Student: The target is an SH3 domain-containing protein from Streptomyces, with this sequence: MKSVVRRRGAIVAALSAGALALATGNASAANALIHVTSGAGAGVYNTTHTRFGKVGIPDLGFGDAIVADCWDRGDNLSNHGNVWYHTVSERYTAGTGQELFVTGWTYGAYVDGNEAFHSGDIPEC

The starting binder is this antibody Fv: VH: QVQLVQSGAEVKKPGASVKVSCKAFGYTFTKYYMHWVRQAPGQGLEWVGWINPSIGETRYAQKFQGRVTMTRDTSISTAYMELSRLRSDDTAVYYCARSLRGLSIGAFGYWGQGTMVTVSS VL: DIQMTQSPSSVSASVGDRVTIACQASQSIYKYLNWYQQRPGKAPQLLIYKASTLHSGVPSRFSGSGSGTDFTLTINSLQPEDFATYYCQQSITIPATFGGGTKLEIK

The predicted pose of the binder on its target:
């Protein structure tokens, strides 16, 4: 999946044996697999506000993954922004490699440094 | 006011296929997995699989892999389960079910009325 | 797959009795355990989710407890309409799996 949307420097490309159409809008119809690339440890929370506690499954670490369908705003943890991923399932690579289907919220900065948010991989909820 | 309404009972011979429908009312069809659960006469409940109606993604229990196909038609809010190469031990009531919350695998708060599928020679 | 083991497979009890039904998971499912009631000829109906939360409209004589691998459904002051089969179900991994059921006979 394209992790970075190219900014408009080169759309003016000349001849074009064919115009290359950018894939737009595809994020609105698909869940995204987001790899945990942060070492911070991402908890799975009941809401986008941590005071309401975690859902009660293990935190996600580097090399784990989530499936998310949208993002929303919430707590700003340690000044790393307010972006939270609505998490549909969790894939743990340590231990048995188990996939859990517990819905919750993960803090985007502690998942992938908000890369999926910045790339438009998932829509706002 | 959530309601799931299934197609009627079916009698089939071994080797045939059956396609059961489940029409959803009272909620946004694409926001929730649709699950299928079956129950052989006098026996317990067995999960068959799900479909994500938004994107068409499916997951099946291993014992049905290769014989079951789940589809949907979002324009009429209807999910389908097709089971092929039927055998007598596929005789069961087949339920569609929806969880209380979005894309989750339970708790199943809403059930169709069930569709009896009888497989006999 | 996570195996769910229910006990007893059947129980006979009188109106007004307190009945308990046990459910054990083959590995931790945290609190992601649900209970269903199924009356003869009807679809299952959700009683309890997340181990202990009553579903809307369920009488308060039903309660659930447990976490991890060991869970209990309790019916206080058994009523004639509680004649049914009860199933537990884990909702943390696929395939979703159910216990074998407990048939409650009122005598």
């Amino acid at each position: 999946m394209k992790s970075v949307v190219r900014r408009r420097g080169a759309i003016v490309a000349a001849l074009s044996a064919g115009a290359l159409a950018l894939a737009t809008g595809n994020a609105s119809a698909a869940n995204a697999l987001i790899h945990v690339t942060s070492g911070a440890g991402a908890g799975v929370y009941n809401t986008t506000h941590t005071r309401f506690g975690k859902v009660g499954i293990p935190d996600l670490g580097f090399g784990d993954a989530i499936v998310a369908d949208c993002w929303d705003r919430g707590d700003n943890l340690s000044n790393h922004g307010n972006v939270w991923y609505h998490t549909v399932s969790e894939r743990y690579t340590a231990g048995t490699g188990q996939e859990l289907f517990v819905t919750g919220w993960t803090y985007g900065a502690y998942v992938d440094g908000n890369e999926a948010f910045h790339s438009g991989d998932i829509p706002e909820c | 006011q959530v309601q799931l309404v299934q197609s009627g009972a079916e009698v089939k011979k071994p080797g045939a296929s059956v396609k059961v429908s489940c029409k959803a009312f009272g909620y946004t069809f694409t926001k929730y997995y649709m699950h299928w659960v079956r129950q052989a006469p006098g026996q317990g409940l067995e999960w068959v699989g799900w479909i994500n109606p938004s994107i068409g993604e499916t997951r099946y229990a291993q014992k049905f892999q290769g014989r079951v196909t789940m589809t949907r038609d979002t324009s009429i809010s209807t999910a389908y389960m097709e089971l092929s190469r039927l055998r007598s031990d596929d005789t069961a009531v087949y339920y569609c079910a929806r969880s209380l919350r979005g894309l989750s695998i339970g708790a199943f708060g809403y059930w169709g009325q069930g569709t009896m599928v009888t497989v006999s020679s | 797959d996570i195996q769910m083991t229910q006990s007893p497979s059947s129980v006979s009890a009188s109106v007004g009795d307190r009945v308990t039904i046990a459910c054990q998971a083959s590995q931790s499912i945290y609190k992601y355990l649900n209970w269903y009631q199924q009356r003869p000829g009807k679809a299952p109906q959700l009683l309890i989710y997340k181990a202990s939360t009553l579903h809307s409209g369920v009488p308060s004589r039903f309660s659930g407890s447990g976490s991890g691998t060991d869970f209990t459904l309790t019916i206080n002051s058994l009523q004639p309409e509680d004649f049914a089969t009860y199933y537990c179900q884990q909702s943390i991994t696929i395939p979703a799996t159910f216990g074998g059921g407990t048939k409650l006979e009122i005598k």

Tutor: Every structure and every effect on binding discussed here is predicted by computation, not measured.

Student: Numbering each chain sequentially, with H: for heavy, L: for light and no prefix for the target, the first step is L:I92W. What happens?

Tutor: It is predicted to be very damaging. In CDR-L3, L:I92 rests against L100 and V102, while its backbone hydrogen-bonds to that of F101. With tryptophan, the binder has no reliable placement on the target, perhaps because the large ring cannot fit where the two backbones meet. The starting design remains the template, the best design so far, on which each step builds.

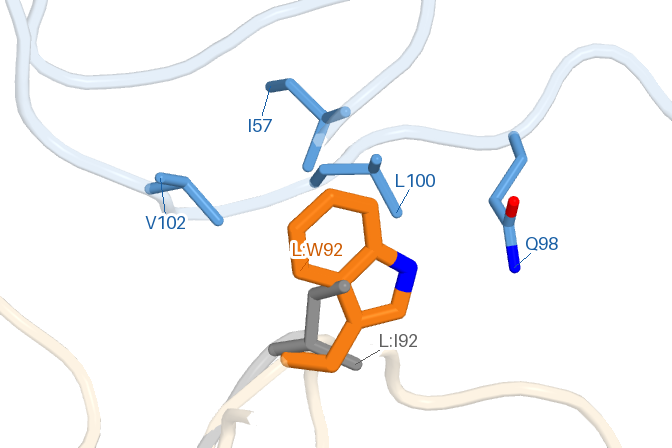
L:I92W is overlaid on the template's pose near I57, Q98, L100 and V102, with the old side chain gray, the new one orange and target residues blue. Each close-up shows one of several predicted models, with close polar atoms joined by dashes; a bond that most other predictions lack is treated as absent in the text.

Student: What about H:W50R/H:I105T/L:I92M?

Tutor: Predicted affinity is much lower, so the template stays. H:W50 in CDR-H2 and H:I105 in CDR-H3 both lie against F101, and L:I92 holds its neighbors. No dependable pose emerges for the variant. Making the surroundings of a phenyl ring more polar is a plausible cause, but the three mutations cannot be judged separately.

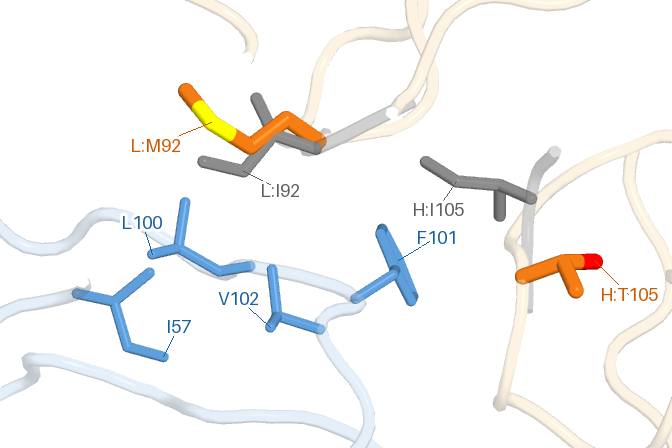
L:I92M and H:I105T are shown with I57, L100, F101 and V102.

Student: How does L:Y30M fare?

Tutor: This mutation is predicted to be severely damaging. L:Y30 in CDR-L1 lies against I57 and P58 in a target loop, and with methionine the docking becomes uncertain. A flexible chain, though hydrophobic, may be a poor substitute for tyrosine against proline.

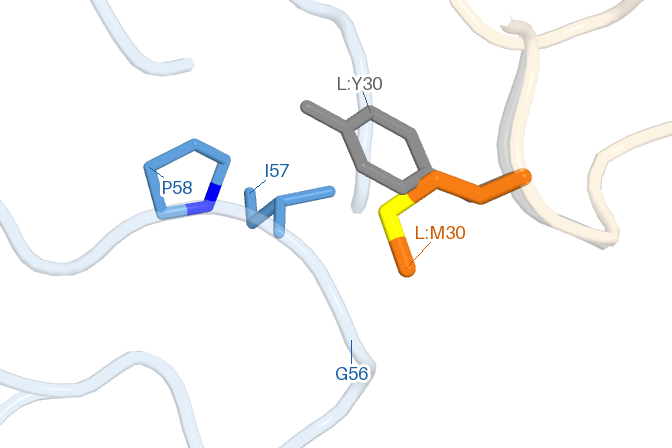
L:Y30M is overlaid on the template's pose beside G56, I57 and P58.

Student: And H:Y33H/L:Y30T/L:I94V?

Tutor: The combination has far lower predicted affinity and is set aside. H:Y33 in CDR-H1 has no consistent target contact, L:Y30 covers I57 and P58, and L:I94 in CDR-L3 meets F101. The variant cannot be placed with confidence. Shortening both light-chain residues could remove useful packing, though no single mutation can be blamed.

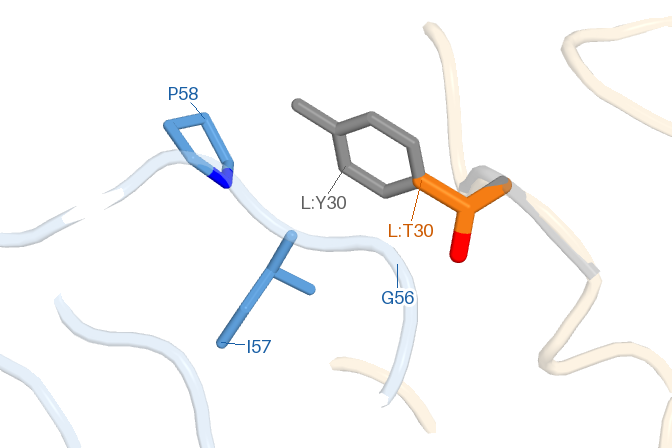
L:Y30T is superimposed on the template's pose with G56, I57 and P58.

Student: What does L:Y30F do?

Tutor: It is predicted to be strongly damaging. Phenylalanine keeps the ring that meets I57 and P58, yet gives no trustworthy pose. That suggests the hydroxyl matters, although the tyrosine's contacts do not show why.

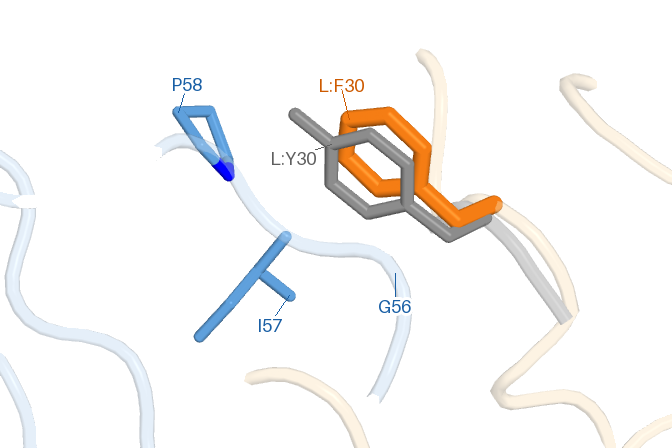
L:Y30F appears in the template's pose next to G56, I57 and P58.

Student: What comes of H:S54R?

Tutor: Predicted affinity is higher. H:S54 in CDR-H2 only grazes A29, whereas arginine hydrogen-bonds to N31 and the backbone of S28. Its length and several donor groups probably let it engage a loop that serine hardly reaches. H:S54R joins the template.

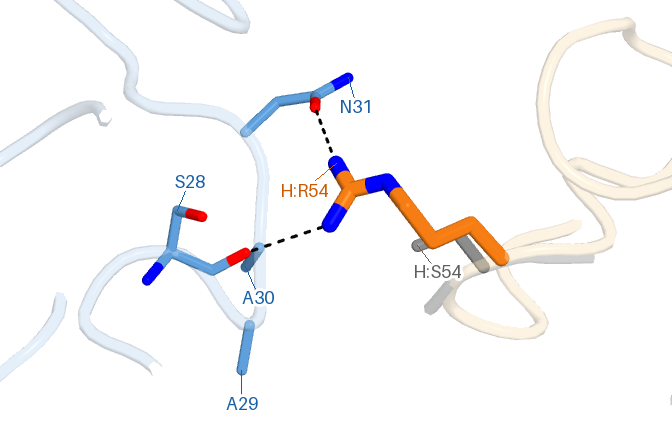
H:S54R is shown with S28, A29, A30 and N31.

Student: How about L:I92E on that template?

Tutor: Predicted affinity is far lower, and isoleucine stays. Its packing against L100 and V102 and its backbone bond to F101 give way to an uncertain pose. Burying a carboxylate between those nonpolar side chains is likely to be costly.

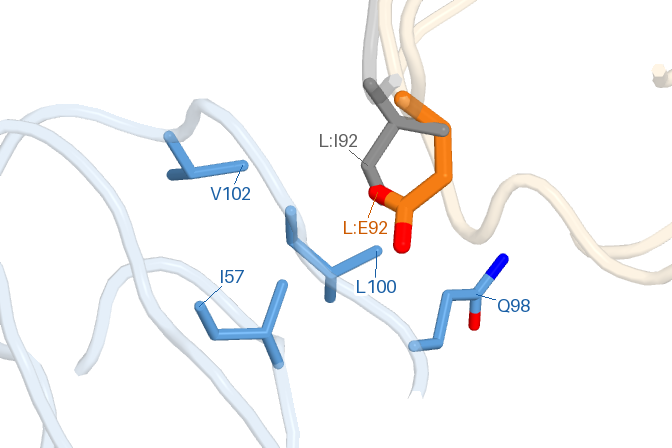
L:I92E is overlaid on the template's pose among I57, Q98, L100 and V102.

Student: And L:S91V?

Tutor: That is predicted to be advantageous, and it is carried forward. This CDR-L3 position only brushes F101 with either side chain, so the contacts do not explain the gain. Valine might steady the loop that carries L:I92, but that is conjecture.

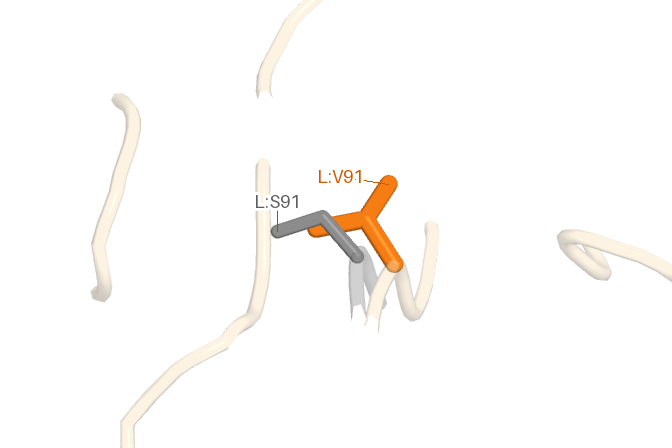
L:S91V is shown with no target residue near enough to be drawn.

Student: What is the effect of L:Y32A?

Tutor: It is predicted to be highly damaging. L:Y32 in CDR-L1 does two jobs, hydrogen-bonding to the backbone of V55 and leaning on V102. Alanine has neither the hydroxyl nor the ring, which may be why the variant finds no convincing pose. The template keeps its tyrosine.

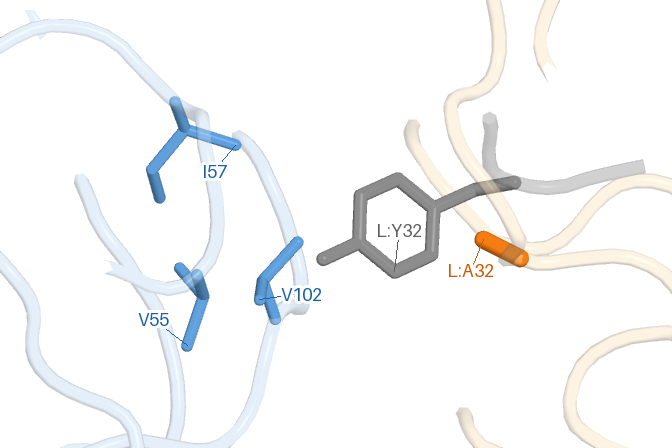
L:Y32A is shown with V55, I57 and V102.

Student: What happens with H:I105P?

Tutor: Proline is predicted to be tolerated, with about the same modelled affinity. It sits against F101 as isoleucine does, so its nonpolar ring seems an adequate replacement. Elsewhere, a hydrogen bond that H:R54 makes to the A29 backbone in the current template is lost. With no clear gain, the template is unchanged.

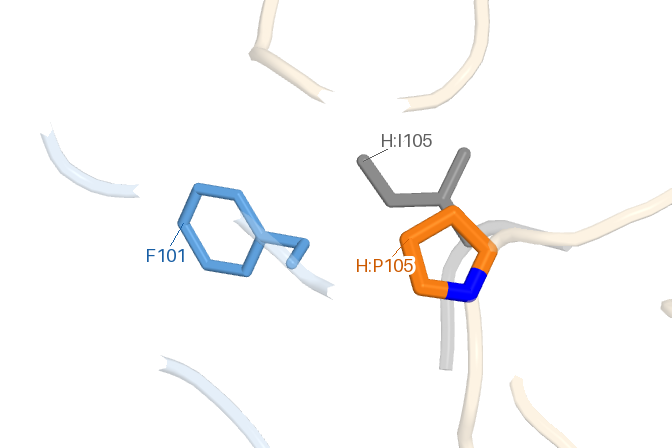
H:I105P is shown beside F101.

Student: How does L:Y30R turn out?

Tutor: Predicted affinity is much lower. Arginine trades the packing on I57 and P58 for a hydrogen bond to the V55 backbone, and the binder shifts. H:E57 gains a salt bridge with R91, and L:T93 a hydrogen bond to the E99 backbone. However, H:R54 loses its bonds to N31 and the A29 backbone, and L:Y32 loses its bond to V55. The new polar contacts apparently cannot make up for the arrangement that tyrosine supports, and the mutation is dropped.

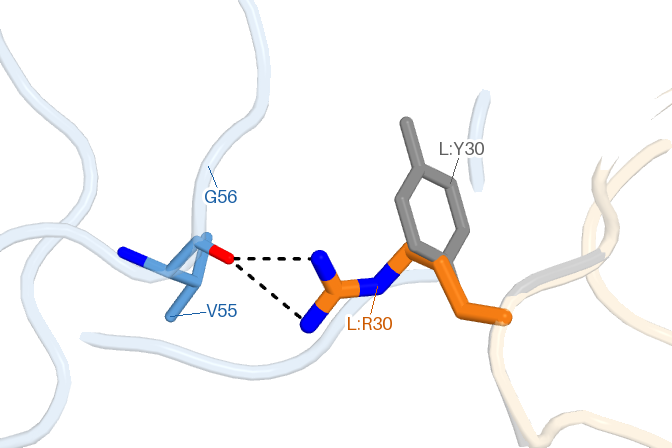
L:Y30R is shown near V55 and G56, with the template laid onto the variant's pose.

Student: What about H:G102K/H:L103R/H:I105P?

Tutor: Together these CDR-H3 mutations are predicted to be strongly advantageous, and all three enter the template. H:L103 only skims V88 and T103 beforehand, while H:R103 lies along D69, C70 and H86 and forms a salt bridge with D69. Neither H:G102 nor H:K102 makes a steady contact, and H:P105 keeps the packing on F101. Nearby, H:S104 now presses against T103, while L:I92 loses its contact with L100.

Arginine is a plausible contributor, since it offers both a long packing surface and a charge that complements aspartate. Proline alone makes little difference, but no step separates arginine from lysine, so the gain belongs to the set.

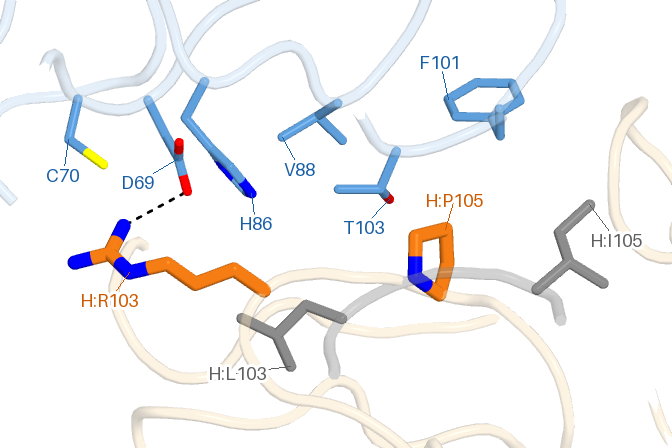
H:L103R and H:I105P are shown with D69, C70, H86, V88, F101 and T103.

Student: And H:N52F/H:R59K/H:R103H?

Tutor: Predicted affinity is lower, so the template stands. In CDR-H2, H:N52 lightly touches N31, and phenylalanine there finds no steady partner. H:R59 forms a salt bridge with E99 despite lying near the like-charged R91, whereas lysine merely brushes F101. H:H103 has only glancing contact with D69, H86, V88 and T103, in place of arginine's packing and salt bridge. Losing both salt bridges could explain the decline, but each mutation's share is unknown.

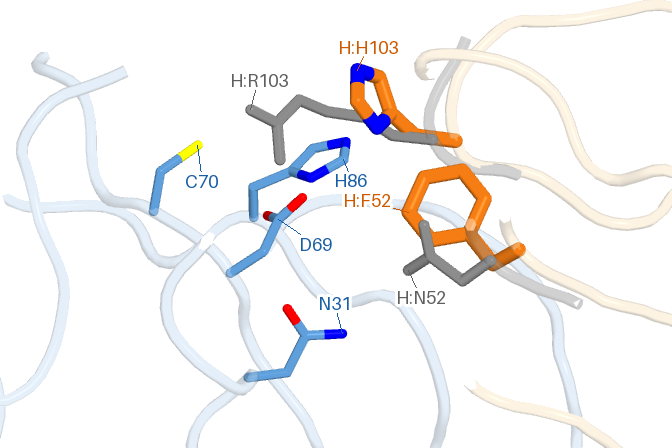
H:R103H and H:N52F are shown with N31, D69, C70 and H86.

Student: What does L:I92G do?

Tutor: Glycine is predicted to be very damaging and is not kept. In this template L:I92 still touches V102 and pairs with the F101 backbone, but the variant has no well-defined pose. Glycine could form the same backbone bond in principle, so a well-fitting side chain probably helps hold it in place.

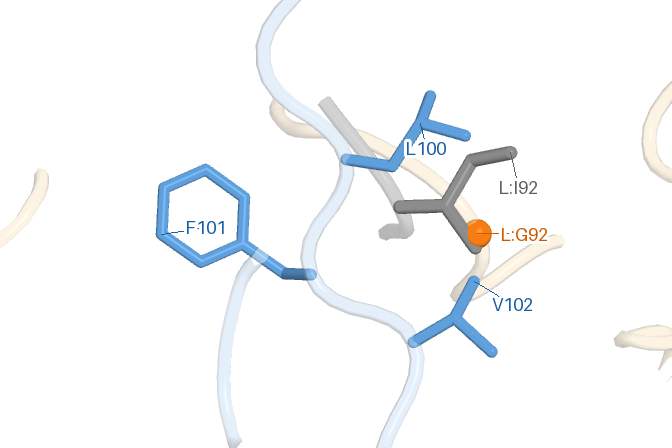
L:I92G is shown with L100, F101 and V102.

Student: How does H:P105S fare?

Tutor: It gives far lower predicted affinity, and proline stays. H:P105 rests on F101, whereas the serine variant docks differently, with H:S105 just grazing the target's W105. Since isoleucine and proline both serve here, the position seems to need a nonpolar surface. The earlier combination containing threonine is consistent with that.

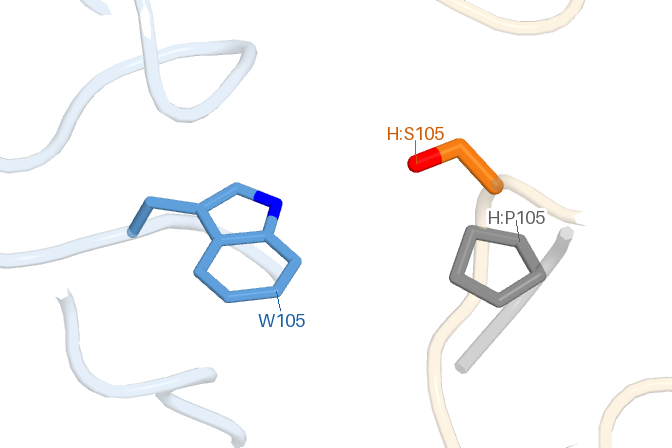
H:P105S is shown near the target's W105, with the template laid onto the variant's pose.

Student: Which design ranks best overall?

Tutor: The one carrying H:S54R/H:G102K/H:L103R/H:I105P/L:S91V. Its predicted affinity is much higher than the starting design's, and its interface is modelled with confidence. Its sequence is: VH: QVQLVQSGAEVKKPGASVKVSCKAFGYTFTKYYMHWVRQAPGQGLEWVGWINPRIGETRYAQKFQGRVTMTRDTSISTAYMELSRLRSDDTAVYYCARSLRKRSPGAFGYWGQGTMVTVSS VL: DIQMTQSPSSVSASVGDRVTIACQASQSIYKYLNWYQQRPGKAPQLLIYKASTLHSGVPSRFSGSGSGTDFTLTINSLQPEDFATYYCQQVITIPATFGGGTKLEIK

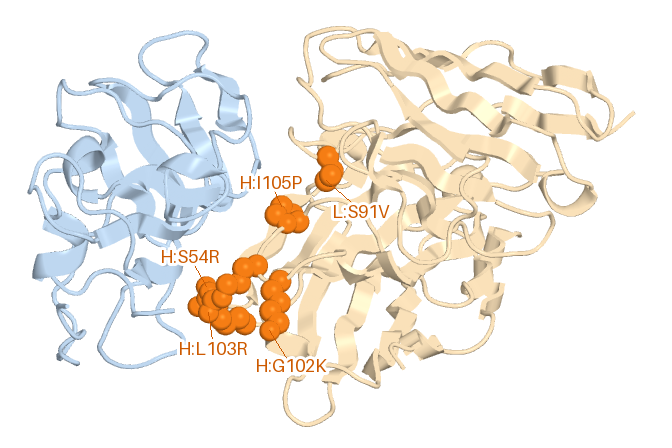
The whole final complex is shown with the target pale blue, the binder pale orange and the side chains that differ from the start as orange spheres.

Student: So what does this target want from a binder?

Tutor: The predictions favor a nonpolar cradle for F101, made of H:W50, L:I94 and proline or isoleucine at H:105. Beside it they favor isoleucine at L:92, touching V102 and pairing with the F101 backbone. Tyrosine is preferred at L:30, against I57, P58 and L100, and at L:32, bridging V102 and the V55 backbone. Valine at L:91 helps for reasons the contacts leave open.

Around that core, the predictions favor arginines: H:R54 reaching N31, H:R103 pairing with D69 and H:R59 with E99, although the last two are tested only in combinations. H:I55 against A29 and A30, and H:S104 hydrogen-bonded to T103, complete the modelled interface.

They argue against tryptophan, glutamate or glycine at L:92, a small polar residue at H:105, trimming L:Y32 to alanine, and replacing L:Y30, even with phenylalanine.